A phenylalanine on one of the target's helices lay in the midst of this binding site, among leucines, alanines and the nearby N-terminus. The target was a LysR family transcriptional regulator from Lactobacillaceae, possibly just one domain of it, and the binder was a nanobody.

Target sequence: MNLDQLKVFLTVSELGSFQKAAQANYVSQRAISQQMKRLEDELGVKLFIRGKNRVQLTSAGIFLKSAAKLF

Starting nanobody: QVQLQESGGGLVQAGGSLRLSCAASGNIDSDYAVGWYRQAPGKEREFVAGIVRETTIYADSVKGRFTISRDNAKNTVYLQMNSLKPEDTAVYYCAALDLRSLRHYWGQGTQVTVSS

Folding the sequences together gives this model.
């Protein structure tokens, strides 16, 4: 995991929207979603609740968000 | 580099208690976020409890029953598990995230089995 991944994760989490995070990072929504999936695969845990249209964090996501705010 | 070793797992009846320990081989200080995860057969690994600096975070399913703590002098992380339920049956993993390098480490896991 690198700082860019963590910052993008925090942006998604705080804006509550993959689309808004994509706009803020000047990339497509698909690129943000793929980047977050790669982060989940790297960490071996889900950070977002599957099957939801809005952004919801798992407990692991809430934990990572607390760590991410230190940056 | 950090290596993590869990211990304290075992077989326990519902309503019982266990204390898990996670010994770290490297110095884990306040710049490490530490936590416990678990994985039941056929399920994805899920977060149980964590400490980042002075903040503790628990999964809703364990709040009020489990307590995470750390002893920086002993380089050890603990999970006190009370009021155990069969649903708590899983392999429990210790994890650490170095907040400076963003490197993460997993232990090998310890089995917890709660019989009804």

All structures and binding outcomes here came from computer prediction, not from measurement. Numbering runs sequentially along each chain, without an antibody scheme. Each step was made on the template, the best design up to that point.

## Step 1: V52I and L102N

Should the binder carry V52I and L102N, its affinity was predicted to fall. V52 in CDR2 had rested on target F63, S66 and A67, and L102 in CDR3 on target N2, L3, L6 and F71. The variant had no reliable pose. Asparagine seems ill suited to that greasy patch, but either swap could have been responsible.

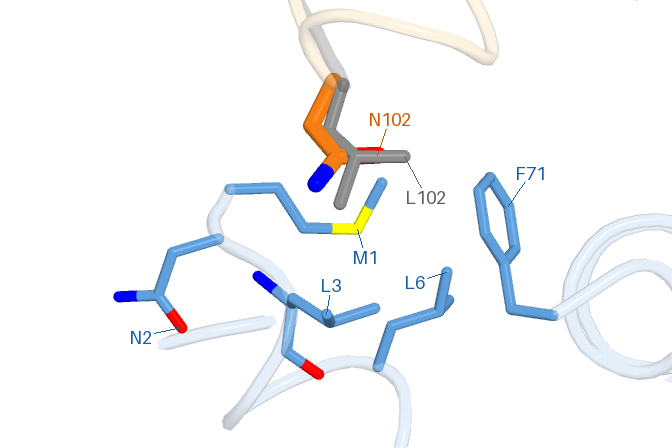
L102N, laid onto the earlier pose, is shown by target M1, N2, L3, L6 and F71, with the old side chain gray, the new one orange and the target blue. These views use one predicted model apiece and draw its polar contacts as dashes; the text counts only contacts that most of the models share.

## Step 2: I51V

Put simply, I51V made the modelled binder stick less tightly. I51 in CDR2 had only grazed target F63, and with valine the complex became uncertain. So slight a contact does not explain the loss.

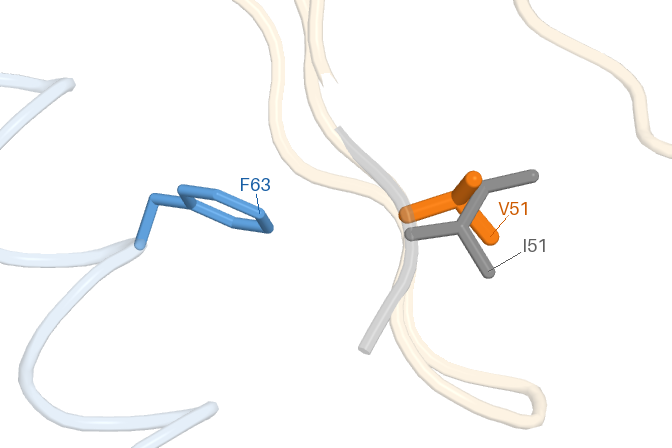
I51V is shown beside target F63.

## Step 3: H104W

Modelling H104W suggested poorer binding. H104 in CDR3 had lain against target E42 and L43, whereas tryptophan gave no dependable placement. Its larger ring system may not have fitted beside them.

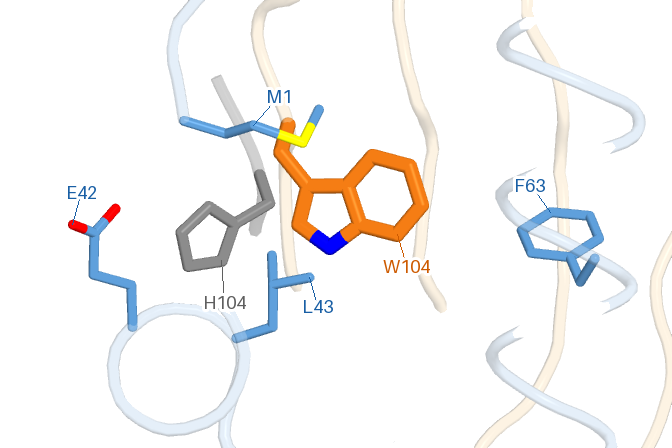
H104W is shown with target M1, E42, L43 and F63.

## Step 4: L97M

For L97M, predicted binding was lower. L97 in CDR3 had leaned on target M1, and the variant could not be placed with confidence. Methionine is also hydrophobic, so leucine's shape probably mattered.

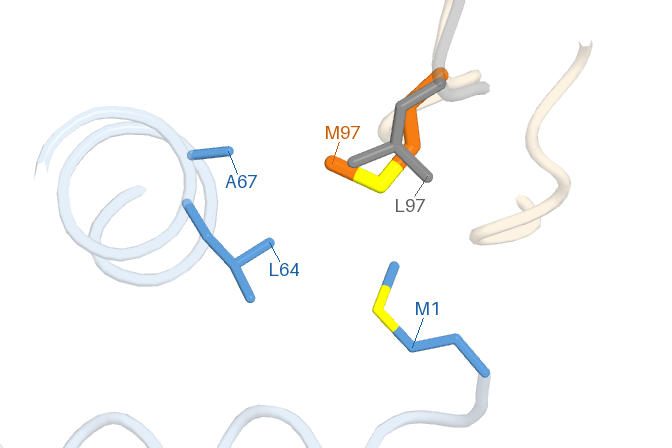
L97M is shown with target M1, L64 and A67.

## Step 5: I51P and S101D

Carrying I51P and S101D, the binder was impaired in predicted binding. I51 had brushed target F63, S101 in CDR3 had no lasting contact, and the new pose was unresolved. Proline may have disturbed the start of CDR2, though the added charge could also have contributed.

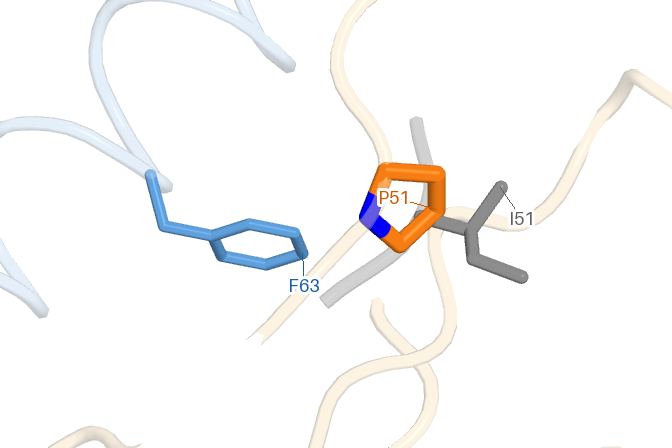
I51P is shown beside target F63.

## Step 6: G50D

With G50D in place, computed binding was far weaker than for the template. G50 in CDR2 had been just within reach of target F63, and aspartate left no trustworthy pose. A charged side chain probably had neither room nor a partner beside that ring.

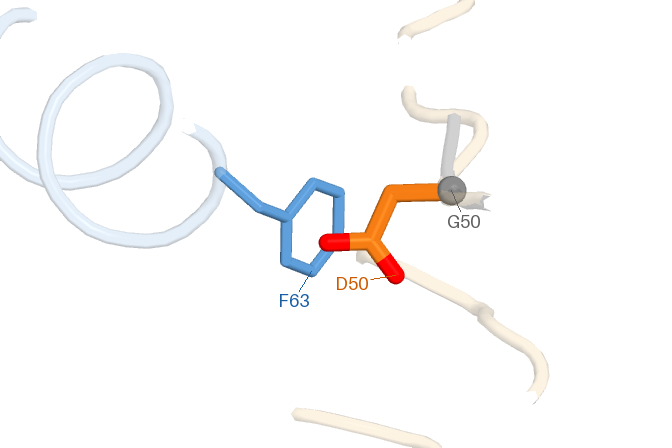
G50D, laid onto the earlier pose, is shown beside target F63.

## Step 7: L97I

Should the binder carry L97I, its affinity was expected to drop. Leucine's contact with target M1 gave way to an uncertain complex. Isoleucine has the same volume but branches nearer the backbone, again suggesting a need for leucine's shape.

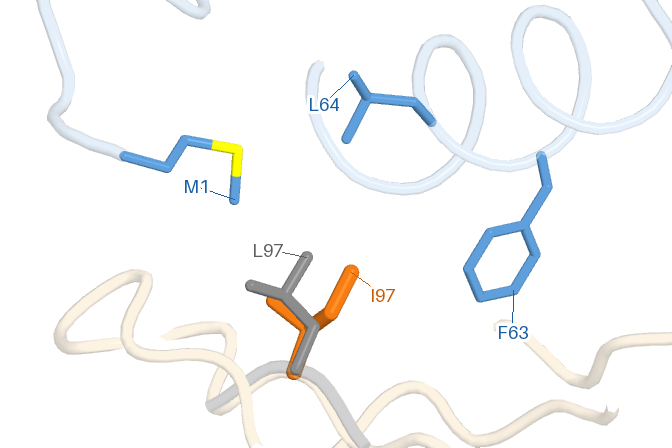
L97I is shown with target M1, F63 and L64.

## Step 8: A59V and L99Y

Together, A59V and L99Y loosened the predicted grip. Binder A59 in CDR2 had skimmed target S59, and L99 in CDR3 had sat against target F71. Both swaps added bulk, and tyrosine brought a polar hydroxyl, but without a reliable pose their effects could not be separated.

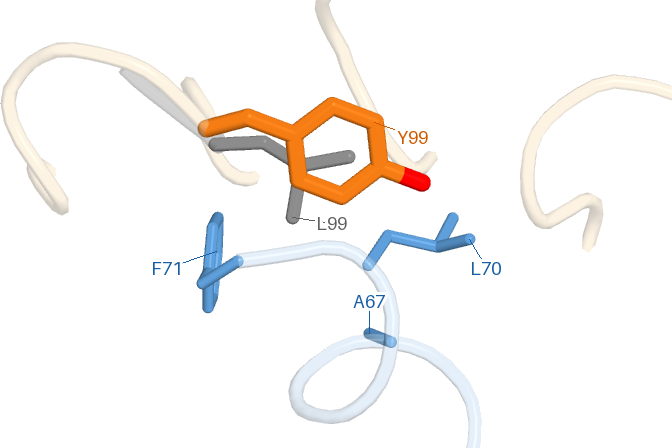
L99Y is shown with target A67, L70 and F71.

## Step 9: V52P

Modelling V52P suggested essentially unchanged binding. Proline, similarly compact and nonpolar, kept valine's contacts with target F63, S66 and A67. Binder R53 gained a hydrogen bond to the backbone of target A67, and binder L99 reached that alanine too, while binder E44 lost target K46. These shifts apparently balanced, and the swap was not kept.

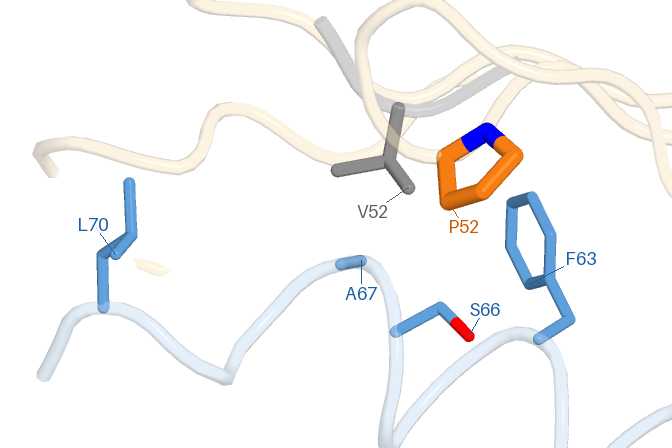
V52P is shown with target F63, S66, A67 and L70.

## Step 10: I57Y and H104L

For I57Y with H104L, computed binding was lower. I57 in CDR2 had covered target I62 and F63, and H104 had met target E42 and L43. No convincing pose emerged. Losing histidine's polar ring would fit the result for H104W, but tyrosine could not be ruled out. The starting design remained the template.

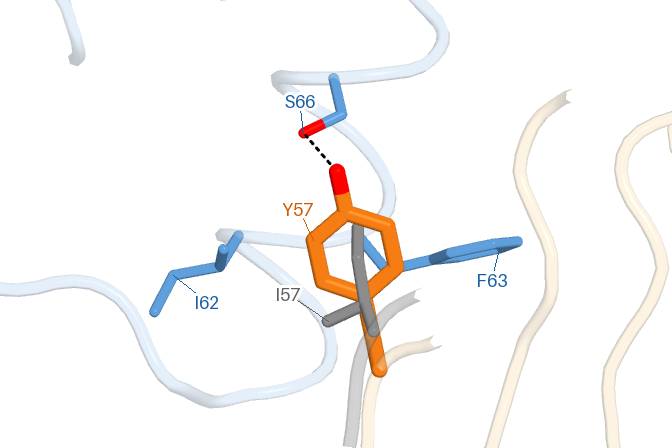
I57Y is shown with target I62, F63 and S66.

## Step 11: V34I and I57F

Carrying V34I and I57F, the binder was greatly improved in predicted binding, and became the template. I34 in CDR1 grazed target F63, just as valine had. F57 kept target F63 but exchanged I62 for S66.

Nearby, binder V52 moved from target F63 to L70, and binder R53 traded its packing against L70 for a hydrogen bond to that residue's backbone. Binder L99 gained target A67, while binder L102 lost target F71. This reseating may explain the gain, though neither swap could be credited alone.

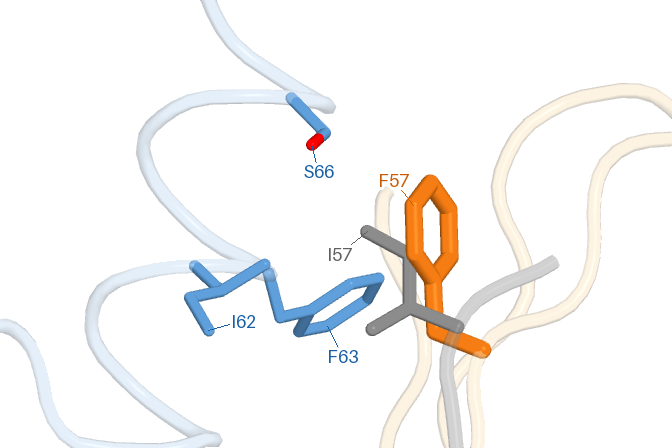
I57F is shown with target I62, F63 and S66.

## Step 12: G50F and L102G

With G50F and L102G in place, predicted binding was far weaker than for the template, and the pose was uncertain. G50 had lain at the edge of target F63, and L102 against target M1, N2, L3 and L6. Phenylalanine may have crowded the first site, and glycine removed the side chain at the second. Either could have sufficed.

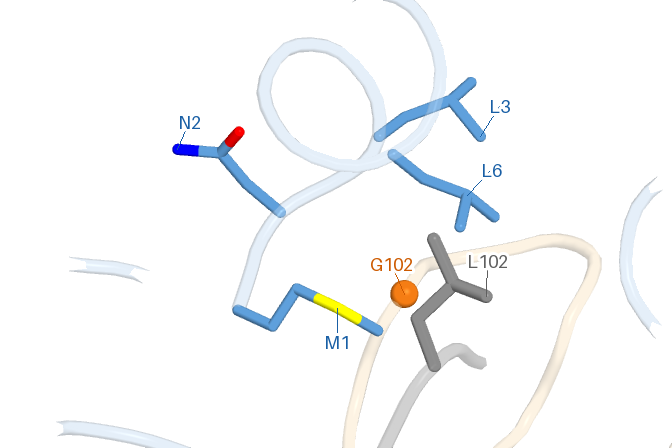
L102G is shown with target M1, N2, L3 and L6.

## Step 13: D31S

Should the binder carry D31S, its affinity was predicted to rise, and the swap was kept. Position 31 in CDR1 touched target F71 before and after, so the contacts do not explain the gain. A small neutral residue may be more comfortable than a carboxylate beside that ring.

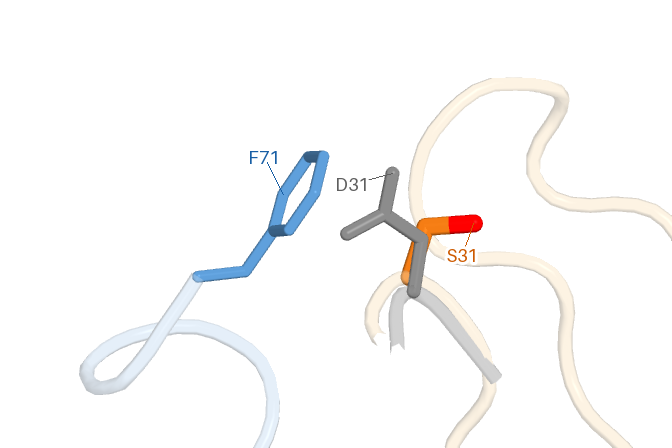
D31S is shown beside target F71.

## Step 14: L99F

Put simply, L99F made the modelled binder stick more tightly, and it joined the template. Leucine had reached target A67 and F71, and phenylalanine added L6, L64 and A68, apparently filling a hydrophobic pocket. Binder L102 gave up target L6 but gained a backbone-to-backbone hydrogen bond with target M1.

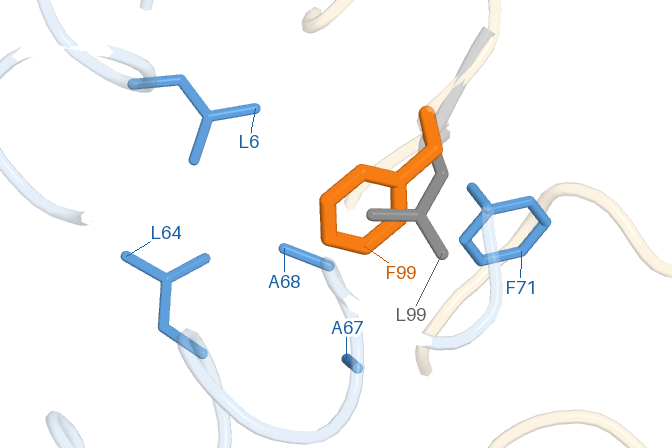
L99F is shown with target L6, L64, A67, A68 and F71.

## Step 15: F57E

Modelling F57E suggested about the same binding, so the template kept phenylalanine. Glutamate retained target F63 and touched I62 in place of S66. Presumably its methylenes packed while its charge stayed in solvent. An aromatic ring therefore seemed dispensable here, a caution against crediting it for step 11.

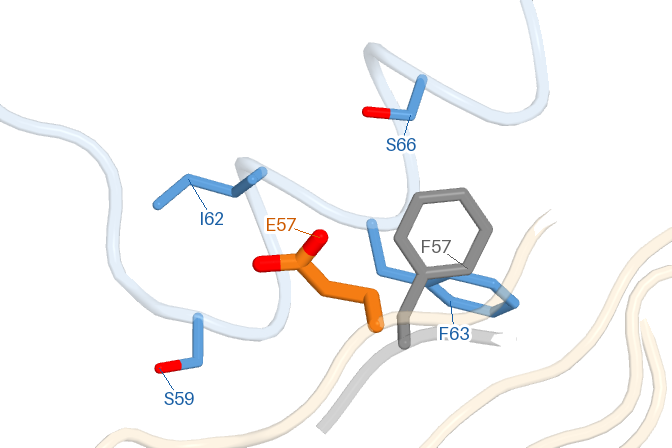
F57E is shown with target S59, I62, F63 and S66.

## Step 16: L102Q

For L102Q, predicted binding was much lower. Glutamine still met target M1, N2 and L3, but the backbone hydrogen bond to M1 was gone. A nonpolar side chain probably helped seat this loop, consistent with the paired swaps to asparagine and glycine.

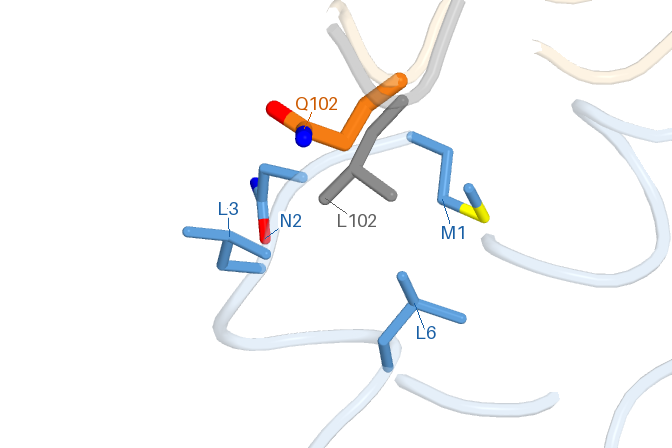
L102Q is shown with target M1, N2, L3 and L6.

## Step 17: F99I

Carrying F99I, the binder was severely impaired in computed binding. Isoleucine held target A67 and F71 but lost L6, L64 and A68, apparently leaving the pocket underfilled. Binder L102 regained target L6 and binder S31 touched target F71, but two hydrogen bonds to the target backbone disappeared, from binder L102 to M1 and from framework W106 to L43.

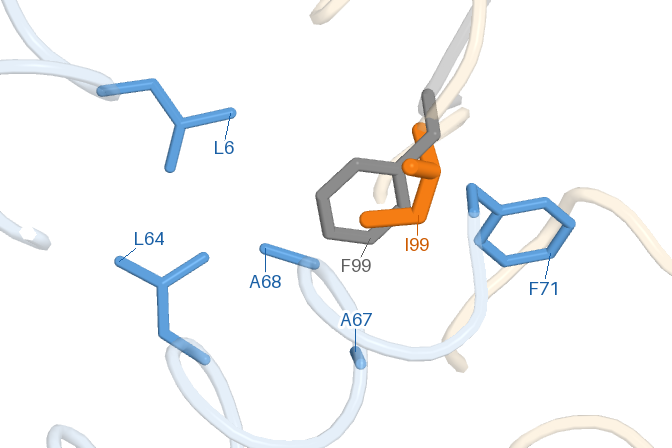
F99I is shown with target L6, L64, A67, A68 and F71.

## What the target favored

The best design was the template from step 14, carrying D31S, V34I, I57F and L99F. It had a confidently modelled interface and was predicted to bind far better than the start.

Final nanobody: QVQLQESGGGLVQAGGSLRLSCAASGNIDSSYAIGWYRQAPGKEREFVAGIVRETTFYADSVKGRFTISRDNAKNTVYLQMNSLKPEDTAVYYCAALDFRSLRHYWGQGTQVTVSS

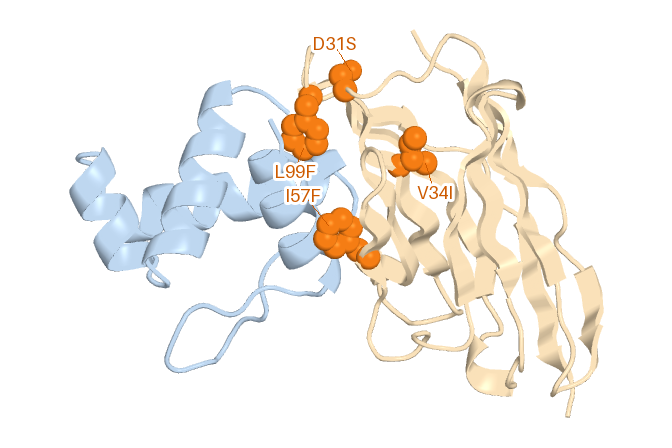
The whole final complex is shown with the target pale blue, the binder pale orange and side chains that differ from the start as orange spheres.

The predictions favored phenylalanine at binder position 99, in the pocket formed by target L6, L64, A67, A68 and F71, and leucines at 97 and 102 against the target's N-terminus. Binder R53, L102, H104 and W106 hydrogen-bonded to the backbone of target L70, M1, E42 and L43, respectively. Binder A33, F47, V52 and F57 surrounded target F63, while framework Y37 and E44, never varied, met target V45 and K46.

The models also preferred serine to aspartate at binder position 31, and favored keeping G50, I51 and H104. Position 52 accepted a compact proline, and 57 tolerated glutamate. They argued against a smaller aliphatic residue at 99, a polar one at 102, reshaping L97, extra bulk at 104 and charge at 50.